# Editing a nanobody against a bacterial nitrogenase-associated protein

The target, a nitrogenase-associated protein: MEVIIYVKPECKNNKKQVEMLQSKNHSVTEKNIFEEEWTKEKLRPFFQNQPLEKWHNPYAPRVKSGEISPKNWDEDQVLAEMIQDNYLIRRPLLQAGDRQDCGFDSDLALELMASADVDEVLVCHQAGKVCD

The starting nanobody: QVQLAETGGGLVQPGGARTLSCAASESIDSMSILGWYRQAPGKPRELVAEIIGQRRINYGDSLKGRFTISRDNAANTVNLQMNNLAPEDTALYYCNALRASDFGLYEYWGQGTQVTVSS

Co-folded model of the target and the binder:
């Protein structure tokens, strides 16, 4: 399927991620995360499935140096800071059709890495309910 | 860095059953995808079964019902129960593990264990 991935140019980890998605026969479009015109409205959907503490990149230079400490920020502040300093955006950002997620450990990433032409089985986690 | 070791292969009569086991040198709890693949001579490697995240299981085309993948986190193993084996199931069976994160994508393969179904 068509996948848009927002990455840092020349990042070895992002290159491996793109190659993995291509190996699963996805049509991958790479976008430079630093060249996008971000807004809060454009960013927020990528994080909606993640707890707030996982929205920012903990290895961003200003975080690693201790200049800033995002753990105290609310949602609006995290998004505003990401717009001002794109290094704070957790990478990669993923979009496939109507779905958006962040991180290569996300549910969307796992589904995109799943093999094609397979028989799927779901296991119910709720007590007293049967899913199959 | 992570080592995967397959056991349980060998010669099997048609209609027989076999359990393959894959022992990992590190915890499998953090693995994103755990799987079994097979390759018959002169054919491409193909998916047999995979466990995606915590609960989603996929099987290769038409293998569901005959083959069952499971994980045993306490024993640190990934198992493949194969039933009603036929000569077309003869292949080298490989264990596979994938750790996917923002900071790395690490794929591990075992050396494989041969399953031969007599004709």
């Amino acid at each position: 399927m068509e996948v848009i991935i927002y990455v840092k140019p020349e990042c070895k980890n992002n290159k491996k991620q793109v190659e993995m998605l291509q190996s699963k026969n996805h049509s991958v479009t790479e976008k430079n995360i630093f060249e996008e015109e971000w807004t809060k409205e454009k960013l927020r959907p990528f994080f909606q499935n993640q707890p707030l503490e996982k929205w920012h990149n903990p290895y961003a230079p200003r975080v690693k140096s201790g200049e800033i400490s995002p753990k105290n920020w609310d949602e609006d502040q995290v998004l505003a800071e990401m717009i001002q300093d794109n290094y704070l955006i957790r990478r990669p950002l993923l979009q496939a059709g109507d779905r958006q997620d962040c991180g290569f450990d996300s549910d969307l990433a796992l589904e995109l890495m799943a093999s094609a032409d397979v028989d799927e089985v779901l296991v119910c986690h709720q007590a007293g309910k049967v899913c199959d | 860095q992570v080592q995967l070791a397959e056991t349980g292969g060998g010669l099997v009569q048609p209609g027989g059953a076999r359990t393959l086991s894959c022992a990992a040198s590190e915890s499998i709890d953090s693995m994103s995808i755990l799987g079994w693949y097979r390759q018959a001579p002169g054919k491409p490697r193909e998916l047999v079964a995979e466990i995606i995240g915590q609960r989603r299981i996929n099987y290769g085309d038409s293998l569901k019902g005959r083959f069952t993948i499971s994980r045993d986190n306490a024993a640190n193993t990934v198992n493949l129960q194969m039933n009603n084996l036929a000569p077309e199931d003869t292949a080298l069976y490989y264990c596979n593990a994938l750790r996917a994160s923002d900071f790395g994508l690490y794929e591990y393969w075992g050396q494989g264990t041969q399953v031969t179904v007599s004709s």

The site has two main parts. The nanobody's CDR2 loop runs alongside a target strand, D119 to L122, while CDR3 reaches a target helix carrying N13, K16, Q17 and M20 and the loop around F104. Target L110 and M113 offer additional hydrophobic surface.

Numbering is sequential along each chain, and residues belong to the binder unless assigned to the target. Every structure and binding effect here is computed, with nothing measured. The starting nanobody is our first lead.

## Round 1: I52->A/R55->Y/Y59->F

In CDR2, I52 touches target L110 and A114, R55 grazes the strand, and Y59 rests on target V121 while forming a backbone hydrogen bond with target D119. Would the binder bind better or worse after these edits?

Result: Neither, it is predicted to be similar, so the current lead stays. The pose shifts, A52 reaches only target L110, and Y55 and F59 make no lasting contact. The contacts don't explain why these losses cost so little.

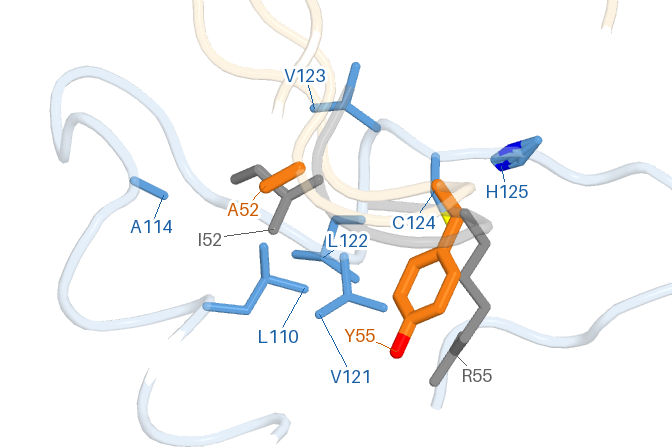
R55->Y and I52->A near target L110, A114 and V123, with old side chains gray, new ones orange and target residues blue. The close-ups each come from a single predicted structure, whose polar contacts are dashed; the text counts only contacts that most of the models share.

## Round 2: S32->M/R55->V/R56->H/A100->L

S32 and R55 only brush the target, R56 forms a salt bridge with target E120, and A100 touches target M113. In what direction, if any, would these edits move binding?

Result: Sharply downward in the prediction, with no reliable pose. Losing the salt bridge or crowding position 100 could be responsible.

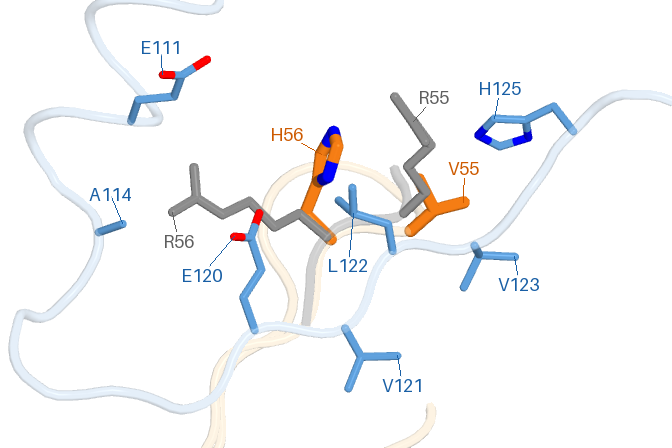
R56->H and R55->V, overlaid on the earlier pose, near target E120 and V123.

## Round 3: R56->E/A100->L

This reverses the charge facing target E120 and enlarges the alanine beside target M113. Is the variant expected to keep, gain or lose binding?

Result: Likely to lose a great deal. No dependable pose emerges. Repulsion between glutamates is plausible, but the leucine, shared with round 2, could also be the cause.

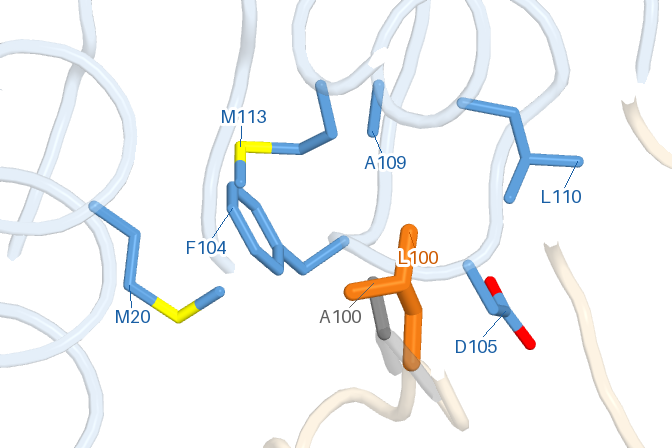
A100->L among target F104, L110 and M113.

## Round 4: R56->D/Y59->V

Both old residues hold the target strand, R56 at E120 and Y59 at D119 and V121. Would binding be better or worse with aspartate and valine?

Result: Far worse, the prediction says, and the binder cannot be placed with confidence. A100 is untouched this time, which strengthens the case that R56 matters, although Y59 changes too.

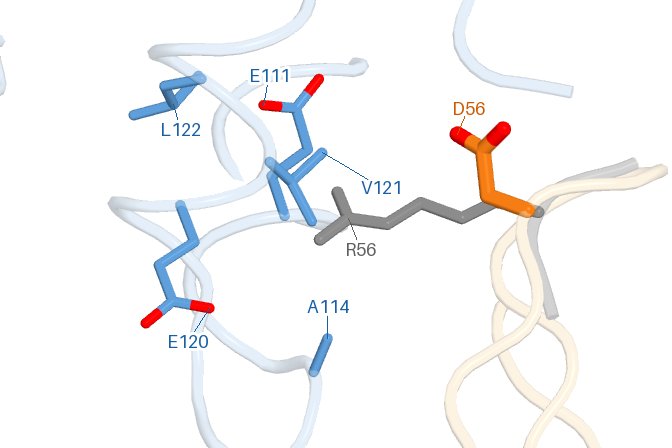
R56->D beside target E111 and E120.

## Round 5: I52->V/D102->A/G104->D/L105->V

I52 lies against target L110 and A114. In CDR3, D102 forms a salt bridge with target R90 but sits near the like charge of target D105. G104 skims target N13, and L105 touches target M20 and F104. Which way, if any, would binding move?

Result: Upward, as modelled, making this the current lead. V52 keeps its contacts, A102 pairs backbones with target F104, and D104 forms a salt bridge with target K16. V105 retains the hydrophobic contacts and adds a backbone bond to that lysine, while S101 now pairs backbones with target D105. Better charge matching and backbone pairing probably outweigh the lost salt bridge, though no single edit can be credited.

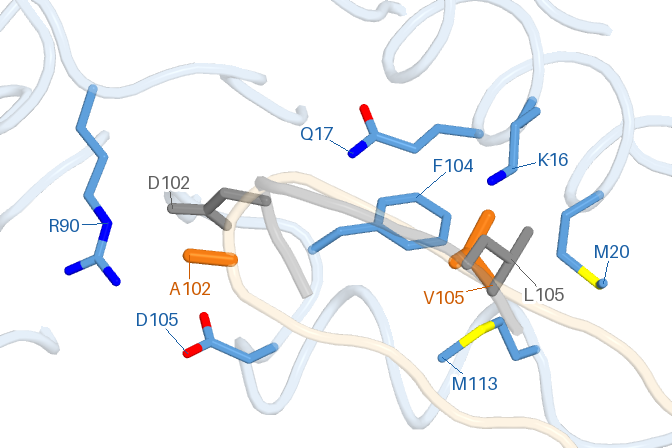
D102->A and L105->V with target K16, M20, R90, F104 and D105.

## Round 6: G53->S/R55->I/V105->I/E107->D

G53 grazes target L110, R55 now pairs backbones with target V123, and V105 and E107 both touch target M20. Should we expect this variant to keep, gain or lose binding?

Result: Likely to lose it in part. The backbone bonds at 55 and 105 survive, but I105 trades packing against target K16 for target M113, which A100 stops touching. The larger side chain may fit less neatly, though these small changes give no clear explanation.

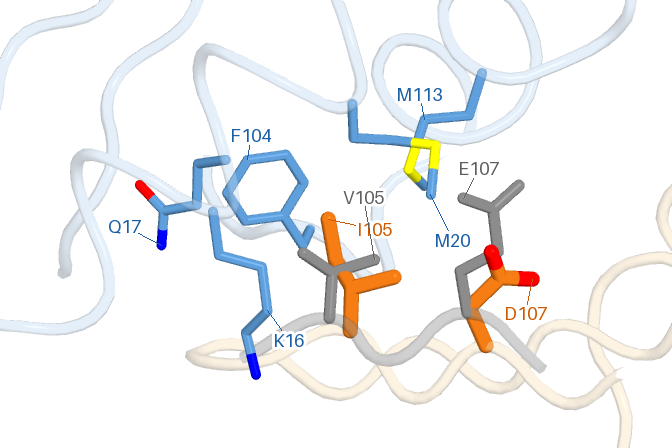
V105->I and E107->D near target K16, M20 and M113.

## Round 7: R55->G/A102->P

R55 and A102 bond through their backbones to target V123 and F104, respectively. Would the binder fare better or worse with flexible glycine and rigid proline in their place?

Result: Worse, by prediction. P102 keeps its bond, but G55 lets go, the pose shifts and I33 leaves target L110. Glycine may loosen the pairing with the target strand.

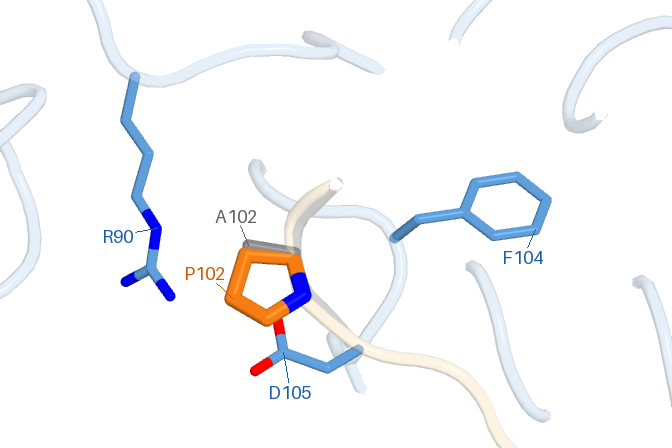
A102->P near target R90, F104 and D105, with the old binder overlaid on the new pose.

## Round 8: I57->L/S101->T/F103->E

I57 and S101 pair backbones with target V121 and D105, respectively. F103 leans on the target's Y59, and its backbone bonds to target N13 and Q17. In what direction, if any, would binding move?

Result: Upward in the calculation, and this becomes the current lead. Those backbone bonds all persist, L57 adds packing against target V121, and R55 reaches target H125. E103 gives up the aromatic contact, which seems dispensable. A closer fit along the strand may contribute to the gain.

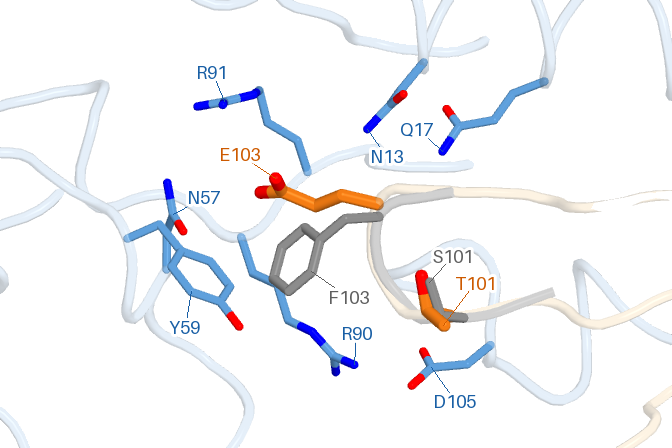
F103->E and S101->T with target N13, Q17, Y59 and D105.

## Round 9: Y59->L/A100->V/D104->S

Y59 holds target D119 and V121, A100 now touches target F104, and D104 pairs with target K16. Is this variant expected to keep, gain or lose binding?

Result: Likely to lose it heavily. In a shifted pose, L59 has no stable contact and R55 loses its backbone bond. S104 hydrogen-bonds to target N13 but cannot form the salt bridge. Weakening both parts of the interface probably explains the drop.

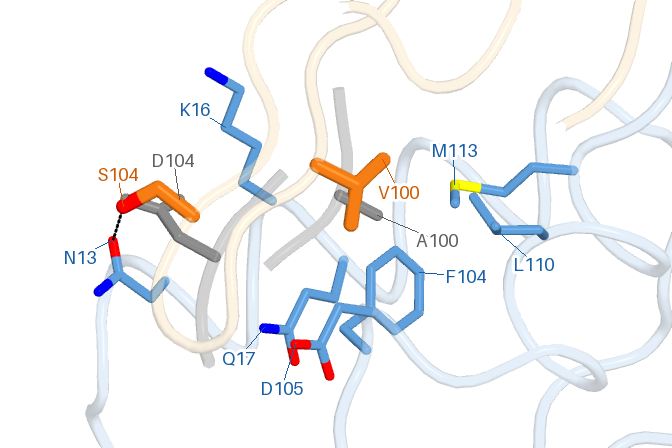
A100->V and D104->S near target N13, K16 and F104.

## Round 10: I33->M/R56->S/T101->I/D104->Y

I33, in CDR1, covers target L110 and M113. R56 forms salt bridges with target E111 and E120, T101 bonds to target D105, and D104 pairs with target K16. Would binding be better or worse after these edits?

Result: Far worse, as computed. The pose moves, and those salt bridges disappear along with the backbone bond at 101 and the hydrogen bonds from E50 to target S115. A new salt bridge between E50 and target K24 apparently cannot compensate.

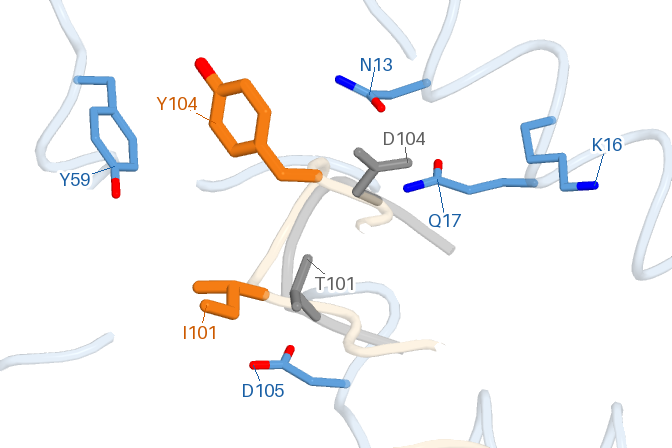
D104->Y and T101->I with target K16, Y59 and D105.

## Round 11: N58->Y/E103->L/V105->R

N58 touches target V118, E103 bonds to target N13 and Q17, and V105 nestles against target M20 and F104. Which way, if any, would these edits push binding?

Result: Steeply downward in the prediction, leaving no trustworthy pose. A long, charged arginine on a hydrophobic patch is one suspect, though the other edits may contribute.

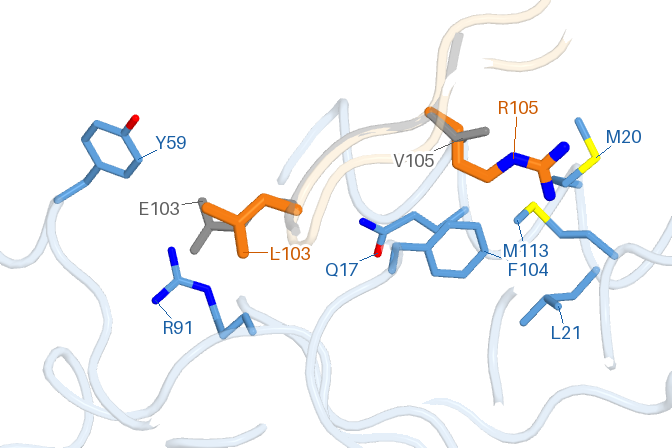
V105->R and E103->L, overlaid on the earlier pose, near target M20, Y59 and F104.

## Round 12: I33->T/E50->L/L57->I/V105->D

I33 and V105 cover hydrophobic target surface, E50 hydrogen-bonds to target S115, and L57 lies along the strand. Should this variant keep, gain or lose binding?

Result: It is expected to lose a great deal, and its placement is uncertain. The chemistry looks mismatched, since polar groups replace hydrophobic ones at 33 and 105 while leucine cannot make the side-chain hydrogen bonds of E50.

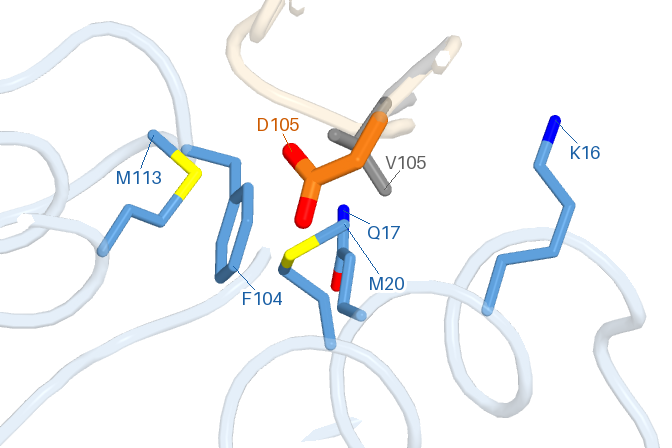
V105->D, overlaid on the earlier pose, among target K16, M20 and F104.

## Round 13: R56->Y/A102->V

R56 pairs with target E111 and E120, and A102 bonds to the backbone of target F104. Would the binder do better or worse with tyrosine and valine?

Result: Worse, the model suggests. V102 keeps its bond and touches target R90. Y56 rests against target V118 and E120 without salt bridges, and R55 loses its backbone bond. Tyrosine's packing seems an incomplete substitute for arginine's charge.

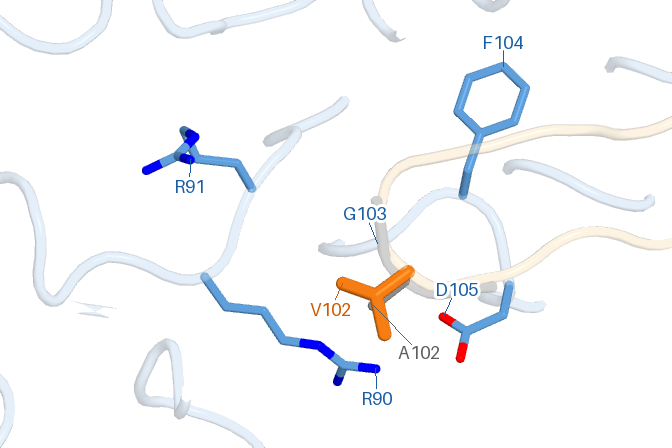
A102->V beside target R90 and F104.

## Round 14: S32->Y/L57->G/Y59->R/Y106->N

L57 and Y59 pair with the target strand, while S32 and Y106 just brush target L110 and K16, respectively. In what direction, if any, would binding move?

Result: Far downward in the prediction. Y32 gains packing and N106 hydrogen-bonds to target K16, but the pose shifts and positions 55, 57 and 59 all lose their backbone bonds. Unzipping the strand probably outweighs those gains.

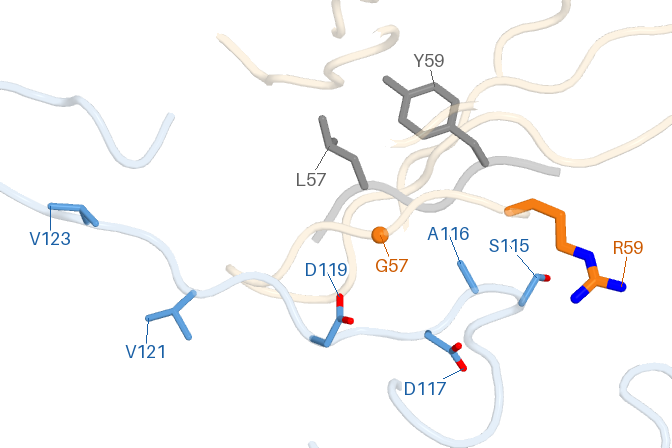
Y59->R and L57->G along target D119, V121 and V123.

## Round 15: L98->I/Y106->D

In CDR3, L98 touches target M20 and M113, and Y106 makes only glancing contact with target K16. Is this variant expected to keep, gain or lose binding?

Result: Likely to gain binding, so it becomes the current lead. I98 retains only target M20, and framework Y37 loses a hydrogen bond to target K24, but D106 joins D104 in pairing with target K16. The added salt bridge is a plausible cause, although neither edit is tested alone.

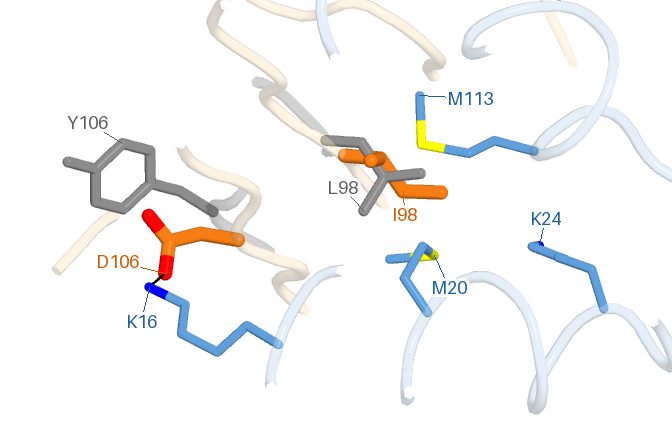
L98->I and Y106->D near target K16, M20 and M113.

## What this target wants

The best design carries the edits of rounds 5, 8 and 15. It has a confidently modelled interface and is predicted to bind far better than the start.

Its sequence: QVQLAETGGGLVQPGGARTLSCAASESIDSMSILGWYRQAPGKPRELVAEIVGQRRLNYGDSLKGRFTISRDNAANTVNLQMNNLAPEDTALYYCNAIRATAEDVDEYWGQGTQVTVSS

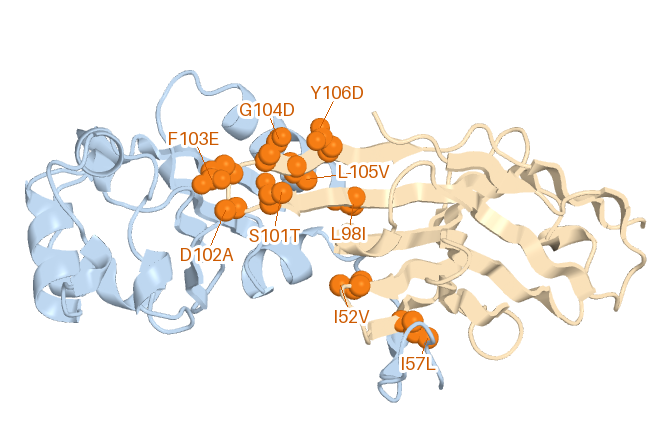
The final complex, with the target pale blue, the binder pale orange and side chains that differ from the start as orange spheres.

Because edits come in groups, preferences at single positions are inferences. Along the target strand, the predictions favor backbone pairing from binder positions 55, 57 and 59, with a hydrophobic side chain at 57, an aromatic at 59 and arginine at 56 facing target E120. Nearby, they favor keeping hydrophobic residues at 33 and 52 against target L110, and glutamate at 50 for target S115.

In CDR3, they favor compact residues at 100 to 102, with backbone bonds to target F104 and D105. Valine at 105 suits the patch formed by target M20 and F104, glutamate is accommodated at 103, and aspartates at 104 and 106 complement target K16.

The predictions argue against replacing R56, putting glycine into the paired strand, enlarging A100 or placing a charge at 105.